# Mutating a minibinder against TsaE

The target is the tRNA threonylcarbamoyladenosine biosynthesis protein TsaE from Alphaproteobacteria.

Target sequence: MMLENLAATEALAARLAALARPGDAILLSGELGAGKSAFARAFLRAAAGDPALEVPSPTFTLVQSYALPGGGQVHHLDLYRLGDASELAELGFEELAQDIMLIEWPERMDETPPGALRLQLSILDDDRREARLDGWEGRL

Starting binder sequence: MSNTERVLELVKELAEKYKDAKTFEEFWALAEAYVLKNVEEDEDSYPDKDEIIEASLYVWDKKYN

Backbone model:
């Protein structure tokens, strides 16, 4: 789908946050400036019900977790620094996967969660992006 | 020059400016301090500050670390 501007990326993020359920994962990919950070921030703000929520980058912490208003959590993962698959286990990945996960750099995983939504953001021009979604069939 | 081209130049400049950083954490702190002081974020446009810092870290990691 085409995203005409940043507000459209933020609207997609809010829509997906409303559809997400415990056990779901979103695998976020895209080149520099495609809107991954803007998507993640809008997603977490929508899921938490807090439009002013601070969303610091998890690039070197690997995981940051956010409480949801109705209970449960969303875990924001950036796997760029992931050394190997045993490091995921040390993070408690099986427990995190019971909640909602937003995962950046999913390419670092050997296997991705079954039934995950794959979201790839691409640049069309300075204002426009393209979102390619694969998964969550029938839910979008 | 497009905004995308300006950002790519900034990313390369930050990676080179802080090329002697010894850890991811050190590079991040230096790049973040620079971006917060010197780059005005427009909430209506791409990329945001976090994407600039992250991209600079990735260029630094690949080239200098």
């Amino acid at each position: 789908m085409m995203l005409e501007n940043l507000a459209a990326t933020e609207a997609l993020a809010a829509r997906l946050a409303a559809l997400a359920r415990p056990g779901d994962a979103i695998l976020l990919s895209g080149e520099l400036g495609a809107g991954k950070s803007a998507f993640a921030r809008a997603f977490l703000r929508a899921a938490a019900g807090d439009p002013a929520l601070e969303v610091p980058s998890p690039t070197f912490t690997l995981v940051q977790s956010y409480a949801l208003p109705g209970g449960g959590q969303v875990h924001h993962l950036d796997l760029y620094r992931l050394g190997d698959a045993s490091e995921l286990a040390e993070l408690g990945f099986e427990e995190l996967a019971q909640d909602i996960m937003l995962i950046e750099w999913p390419e670092r995983m050997d296997e991705t969660p079954p039934g995950a939504l794959r979201l790839q953001l691409s640049i069309l021009d300075d204002d426009r992006r393209e979102a390619r979604l694969d998964g969550w069939e029938g839910r979008l | 020059m497009s905004n995308t081209e300006r950002v790519l130049e900034l990313v390369k400049e930050l990676a080179e400016k802080y090329k002697d950083a010894k850890t991811f954490e050190e590079f991040w702190a230096l790049a973040e301090a620079y971006v917060l002081k010197n780059v005005e974020e427009d909430e209506d446009s791409y990329p945001d500050k976090d994407e600039i810092i992250e991209a600079s870290l990735y260029v630094w990691d690949k080239k200098y670390n």

All structures here are computed, and every effect on binding is estimated from those models rather than measured.

## Aromatic side chains of the binder's second helix and loop

The first mutant, p.Ser2Thr + p.Trp28Tyr, is predicted to be severely damaging relative to its parent, the best design so far. In the parent, binder Ser2 grazes target Asp126, while Trp28 in the second helix rests against target Ser57 and Phe60. The mutant cannot be placed reliably on the target. Tyrosine may cover that surface less well than tryptophan, but this pair cannot separate the two mutations.

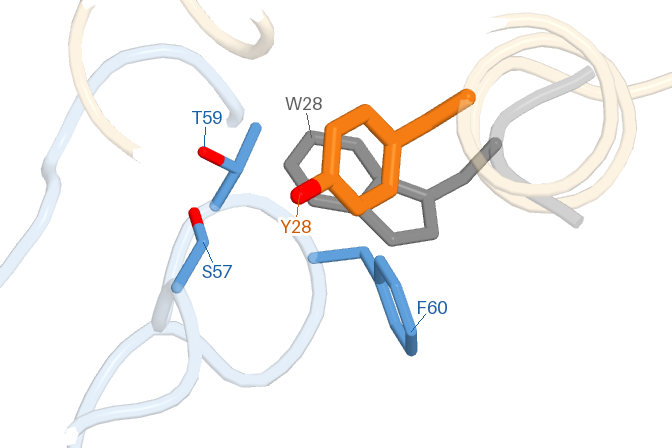
The p.Trp28Tyr mutation is laid onto the parent's pose by target Ser57, Thr59 and Phe60, with the old side chain gray, the new one orange and target residues blue. These views use one predicted model apiece and draw its polar contacts as dashes; the text follows the consensus of the predictions, so the two can differ.

With p.Tyr46Asn, predicted affinity falls sharply, and the starting design remains the parent. From a binder loop, Tyr46 lies against target Asn5, Leu6, Gly35 and Arg129 and hydrogen-bonds to Thr9. Asparagine gives no dependable binding pose, probably because it is too short to replace either the ring's packing or the hydroxyl's bond.

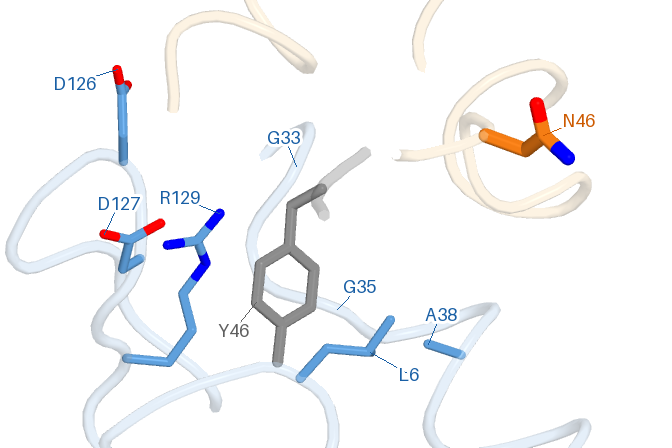
The p.Tyr46Asn mutation is laid onto the parent's pose near target Leu6, Gly35 and Arg129.

## Around the target's glycine-rich loop

The mutant p.Val7His + p.Ala55Asp is expected to be a stronger binder and becomes the parent. In the first helix, His7 reaches target Gly33, where valine made no lasting contact. In the third, Asp55 keeps alanine's contact with target Leu32 and adds a hydrogen bond to the Gly33 backbone. Binder Thr4 also gains target Ile123, while binder Pro47 leaves Gly33. Either mutation, or both, could supply the benefit.

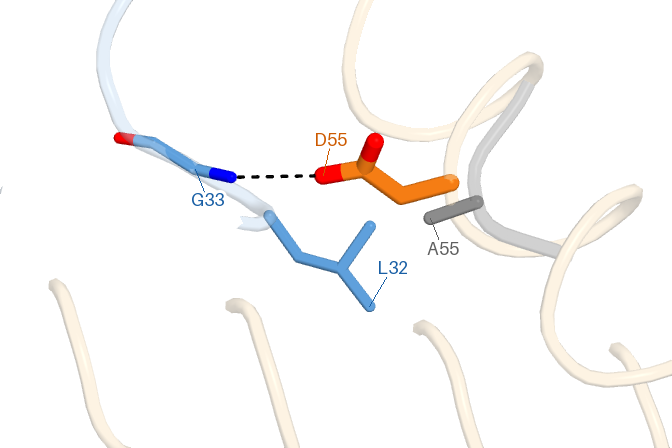
The p.Ala55Asp mutation is shown with target Leu32 and Gly33.

For p.Glu51Arg, predicted affinity is much lower. Glu51, in the binder's third helix, nestles against target Gly33, Gly35 and Ser37 and hydrogen-bonds to the backbone of Ala34, Gly35 and Lys36. Arginine keeps only the Ser37 contact, and binder His7, Trp28 and Tyr46 each lose a contact too. Glycine-rich loops often cradle an anion with their backbone NH groups, which would suit a carboxylate and exclude a long cation.

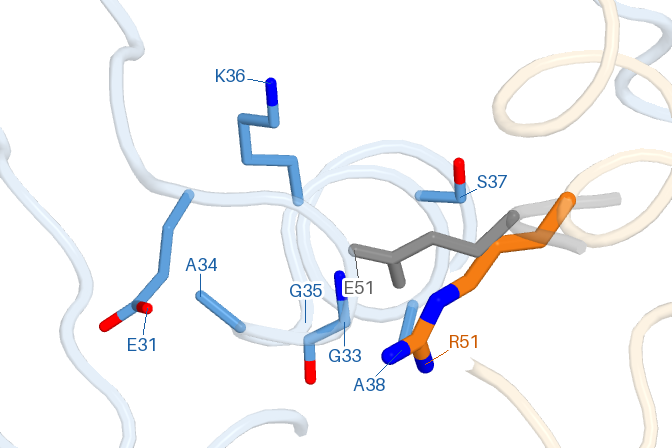
The p.Glu51Arg mutation is shown beside target Gly33 through Ala38.

Combining p.Trp28Leu + p.Glu51Tyr is predicted to be highly damaging. No trustworthy pose emerges to replace the parent's, in which Trp28 meets target Ser57 and Phe60 and Glu51 bonds to the target's loop. Losing the broad ring, the carboxylate or both could be responsible.

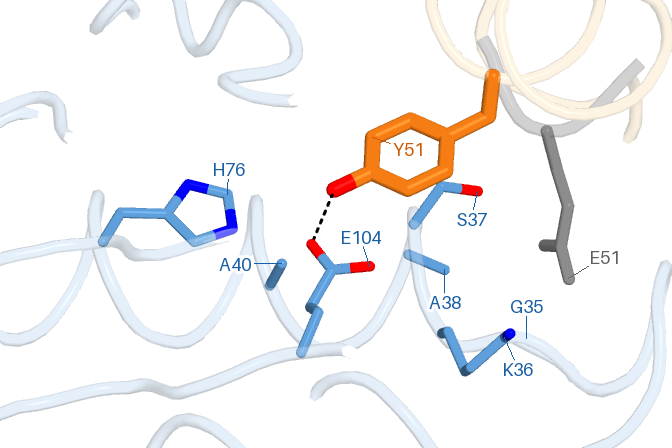
The p.Glu51Tyr mutation is shown with target Gly35, Lys36, Ser37 and Glu104.

The pair p.Leu8Phe + p.Asp48Ser is inferior by the score. Phe8 keeps leucine's contact with target Leu32 and adds Ile123. In the binder's loop, however, Asp48 forms a salt bridge with target Arg41 and a hydrogen bond to the Ala38 backbone, whereas serine only brushes Arg41. Binder Tyr46 and Glu51 also each lose a contact. The added packing apparently fails to offset these losses.

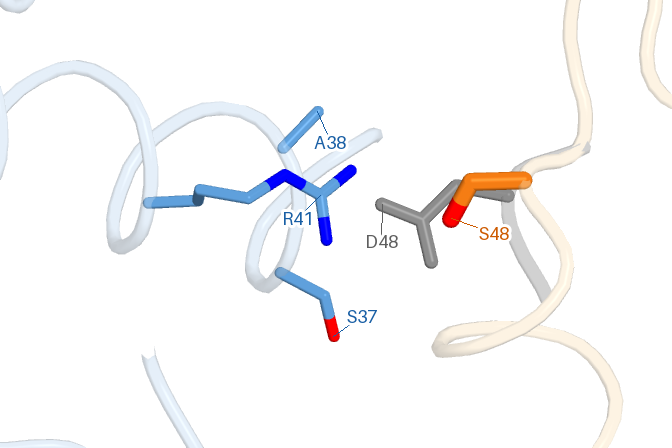
The p.Asp48Ser mutation is shown with target Ser37, Ala38 and Arg41.

With p.Tyr46His + p.Glu51Leu, the design is expected to be a far weaker binder, and its placement becomes uncertain. Histidine is shorter than the tyrosine that reaches target Thr9, and leucine's side chain cannot accept hydrogen bonds from the target's backbone. Either change could explain the result.

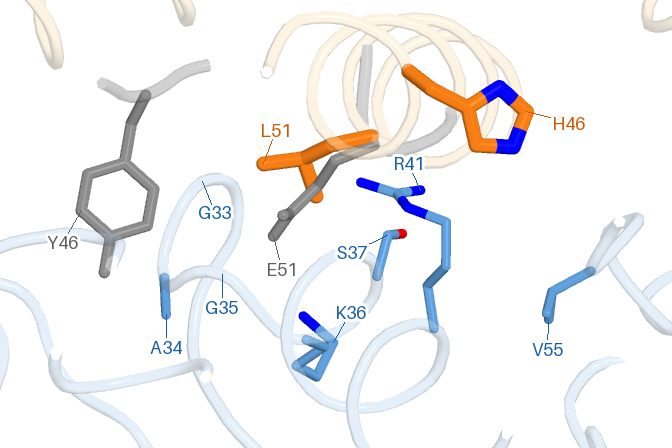
The p.Tyr46His + p.Glu51Leu pair is laid onto the parent's pose near target Gly33 through Ser37.

## Near target Arg41, Ser57 and Asp126

Introducing p.Asp50Tyr lowers predicted affinity. This third-helix position trades a salt bridge with target Arg41 for packing against Pro56. A neutral ring seems a poor substitute for an acid at this polar patch.

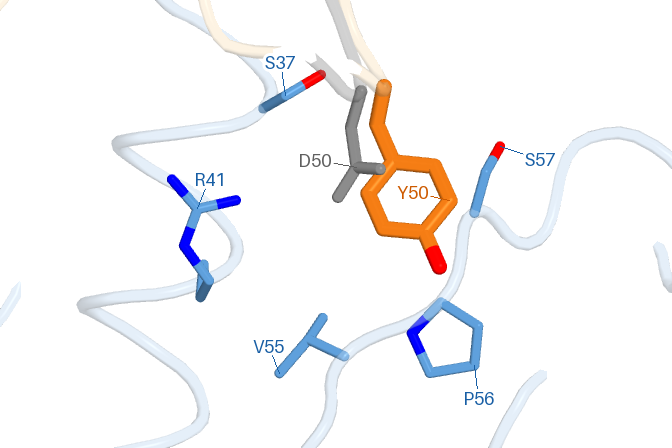
The p.Asp50Tyr mutation is shown with target Arg41, Pro56 and Ser57.

Near the binder's amino terminus, p.Asn3His is predicted to be tolerated, with no clear gain, so the parent keeps asparagine. The backbone hydrogen bond to target Asp126 survives, as expected for a bond that needs no particular side chain. Histidine also leans on Asp126, and binder Tyr46 gains a bond to the target's Asn5 backbone, without evident benefit.

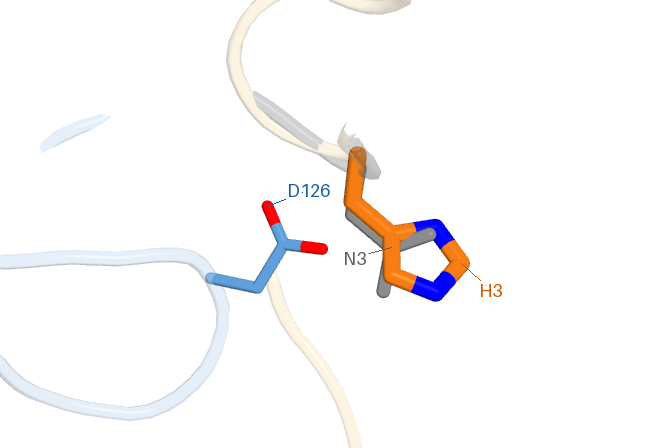
The p.Asn3His mutation is shown beside target Asp126.

The mutant p.His7Tyr + p.Asp61Lys is far inferior by the score. Tyr7 touches target Gly33 as histidine does. Lys61, late in the third helix, stays against target Tyr80 but loses aspartate's hydrogen bond to it. Lysine cannot accept a bond from the tyrosine hydroxyl, making the charge reversal a plausible cause, although the larger ring at position 7 may contribute.

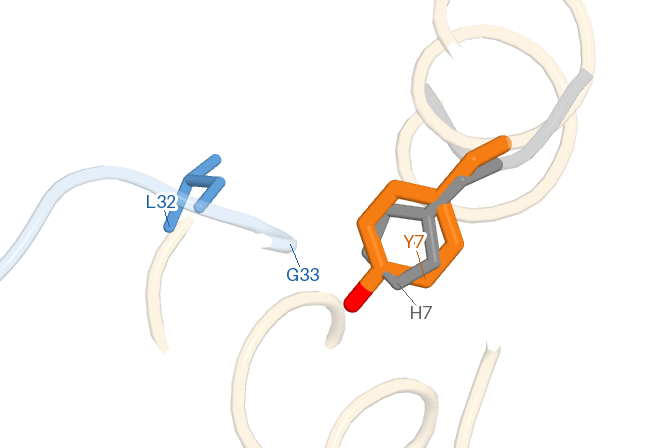
The p.His7Tyr mutation is shown with target Leu32 and Gly33.

Introducing p.Asp50Glu raises predicted affinity, and the mutation is carried forward. The salt bridge to target Arg41 gives way to packing on Ser57 and a hydrogen bond to its backbone. Neighbouring binder Glu51 gains a bond to the backbone of target Ser37. One extra methylene apparently lets the acid reach a new partner while preserving its charge.

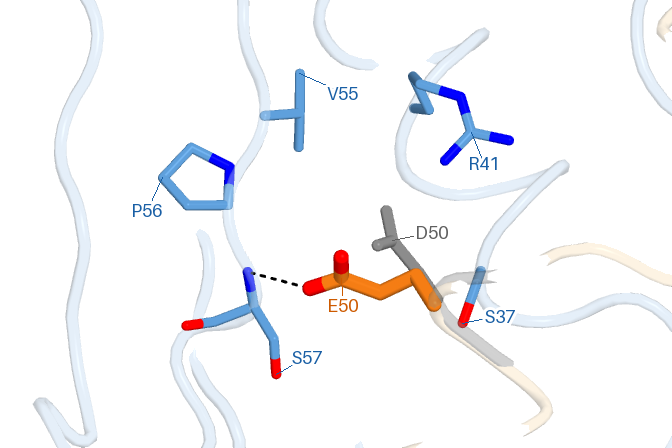
The p.Asp50Glu mutation is shown with target Ser37, Arg41 and Ser57.

With p.Ser45Gln, predicted affinity is essentially unchanged, and the parent stays. Both side chains merely skim target Leu6 from the binder's loop, suggesting a peripheral position. Binder Glu51 loses its bonds to the backbone of target Gly33 and Ser37 but keeps those in between.

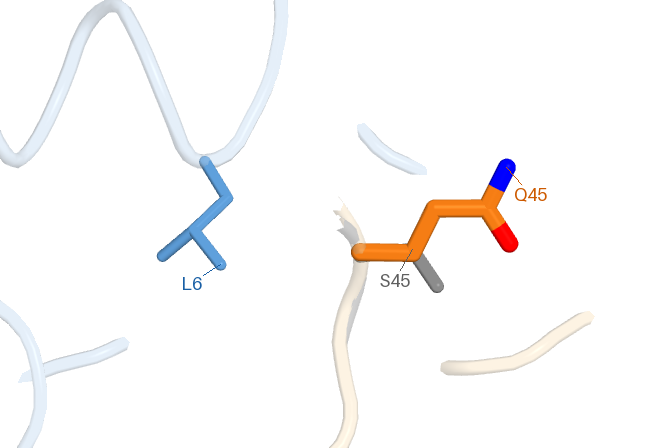
The p.Ser45Gln mutation is shown beside target Leu6.

The single mutant p.Trp28Ile is expected to be a weaker binder. Isoleucine still meets target Phe60 but no longer reaches Ser57, and binder Glu50 also stops packing on that serine. Hydrophobicity alone seems insufficient here, since tryptophan's broad indole spans both target residues.

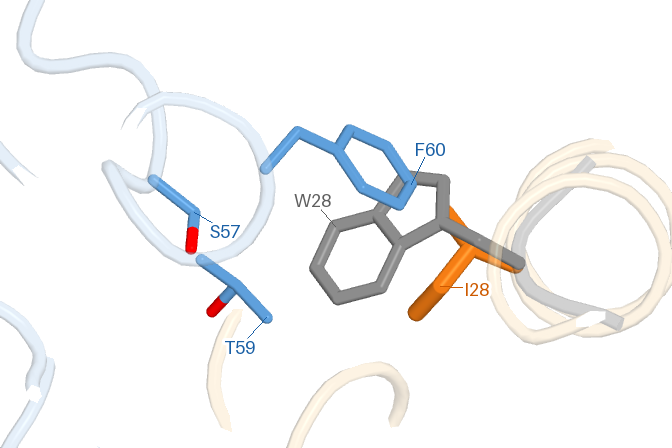
The p.Trp28Ile mutation is shown with target Ser57, Thr59 and Phe60.

## The binder's loop and the helices around it

The pair p.Glu43Lys + p.Glu51Pro is predicted to be damaging. Binder position 43 has only a glancing contact with target Leu6, whichever charge it carries. Pro51 touches target Ser37 but loses all of glutamate's bonds to the backbone from Gly33 to Ser37, and binder His7 leaves Gly33. The contacts point toward the missing carboxylate, though the mutations are not separated.

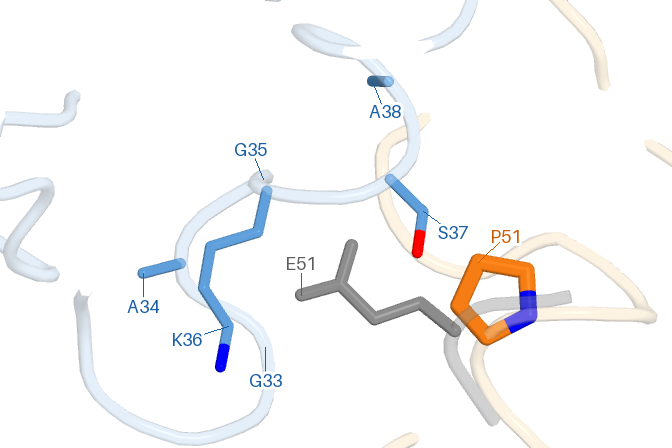
The p.Glu51Pro mutation is shown beside target Gly33 through Ala38.

Together, p.Asp42Ser + p.Ile52Val are predicted to be advantageous, and both enter the parent. Neither loop position 42 nor third-helix position 52 touches the target consistently, before or after. Elsewhere, binder Glu50 gains a salt bridge to target Arg41 and binder Asn3 a hydrogen bond to target Asp127, while binder Thr4 and Leu8 lose target Arg129 and Leu32, respectively. Direct contacts do not explain the gain; a small shift in the binder's fit might.

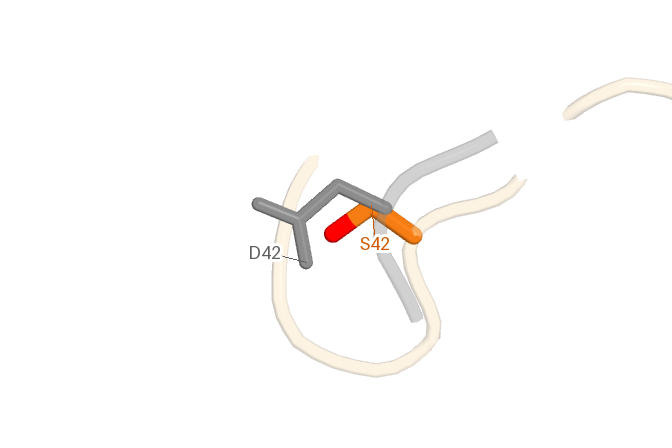
The p.Asp42Ser mutation is shown with no target residue close enough to draw.

For p.Lys17Ile, predicted affinity is lower. Neither residue makes a lasting target contact from this first-helix position, although binder Glu50 exchanges its salt bridge with target Arg41 for packing on Ser37. The effect is presumably indirect, and its cause is unclear.

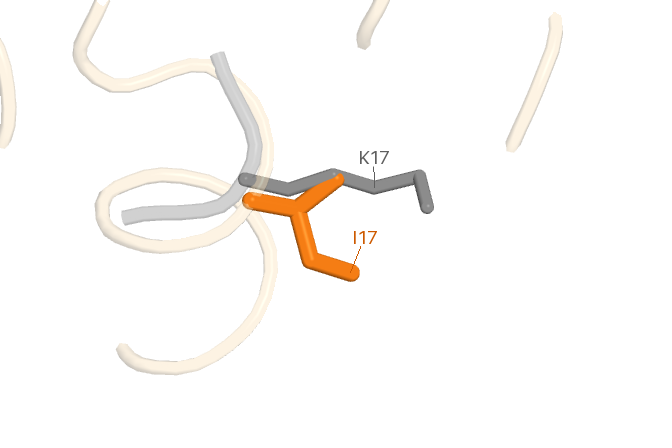
The p.Lys17Ile mutation is shown with no target residue within drawing range.

The mutant p.Pro47Met + p.Glu54Gln is about level with the parent by the score and is not adopted. Position 47 remains without a stable target contact. Gln54 preserves the hydrogen bonds to target Ser37 and Ser57, adds packing on Ser57 and removes a negative charge near target Asp78 and Glu104. That relief may be offset by other shifts, including loss of the bridge between binder Glu50 and target Arg41.

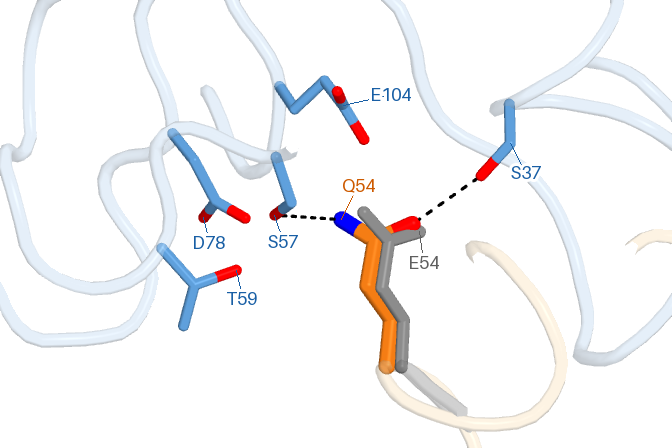
The p.Glu54Gln mutation is shown with target Ser37, Ser57, Asp78 and Glu104.

On its own, p.Ser2Thr is predicted to be tolerated but brings no advantage, so serine stays. Both small hydroxyl residues rest against target Asp126. Although the parent has since changed, this suggests that p.Trp28Tyr caused the first mutant's large predicted loss.

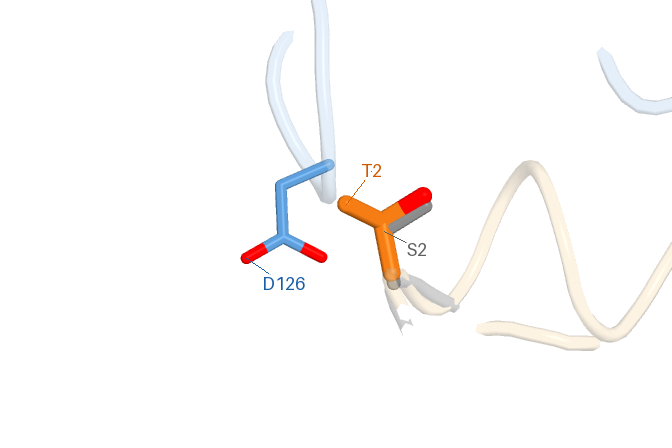
The p.Ser2Thr mutation is shown beside target Asp126.

With p.Glu25Lys + p.Asp48Trp, predicted affinity falls steeply. Lys25 retains the contact with target Phe60 but loses the salt bridge to Arg81. Trp48 lies against target Arg41 without pairing with its charge, and binder Glu50 loses its bridge there too. Each mutation removes an acid facing an arginine, a likely cost, though their shares are unknown.

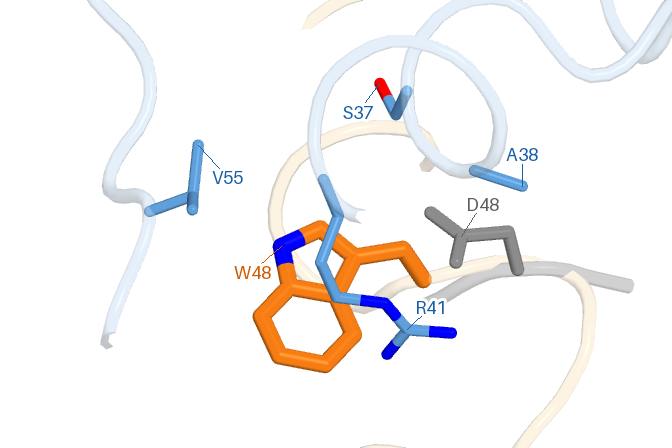
The p.Asp48Trp mutation is shown with target Ser37, Ala38, Arg41 and Val55.

## The whole interface

The best design carries p.Val7His + p.Asp42Ser + p.Asp50Glu + p.Ile52Val + p.Ala55Asp. Its predicted affinity is far higher than the starting design's, and its interface is modelled with confidence.

Final binder sequence: MSNTERHLELVKELAEKYKDAKTFEEFWALAEAYVLKNVEESEDSYPDKEEVIEDSLYVWDKKYN

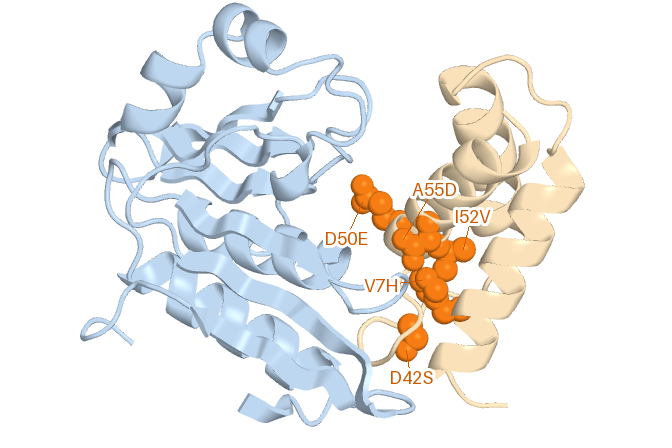
The final complex shows the target in pale blue and the binder in pale orange, with side chains that differ from the start as orange spheres.

The predictions favor a binder that presents acids to TsaE's backbone and arginines, flanked by large aromatic residues. The clearest preferences are for glutamate at binder position 51, bonding along target Gly33 to Ser37; tyrosine at 46, packing by target Leu6 and Arg129 and bonding to Thr9; and tryptophan at 28, spanning target Ser57 and Phe60. At 50, glutamate is preferred to aspartate and reaches both target Ser57 and Arg41 in the final model.

Evidence from paired mutations is less specific, but it supports binder Glu25 facing target Arg81, Asp48 facing target Arg41, Asp61 bonding to target Tyr80, and His7 with Asp55 beside target Gly33. Binder Ser42 and Val52 are favored together without direct contacts. Binder Phe24 and Tyr58 add aromatic packing around target Tyr80, though neither is tested by mutation.

Binder positions 2, 3, 45, 47 and 54 appear to allow some variation. The predictions argue against replacing Glu51, shrinking the rings at 28 and 46, or swapping the arginine-facing acids for neutral or positive side chains. They also favor keeping binder Lys17, so a residue without target contacts should not be assumed free to change.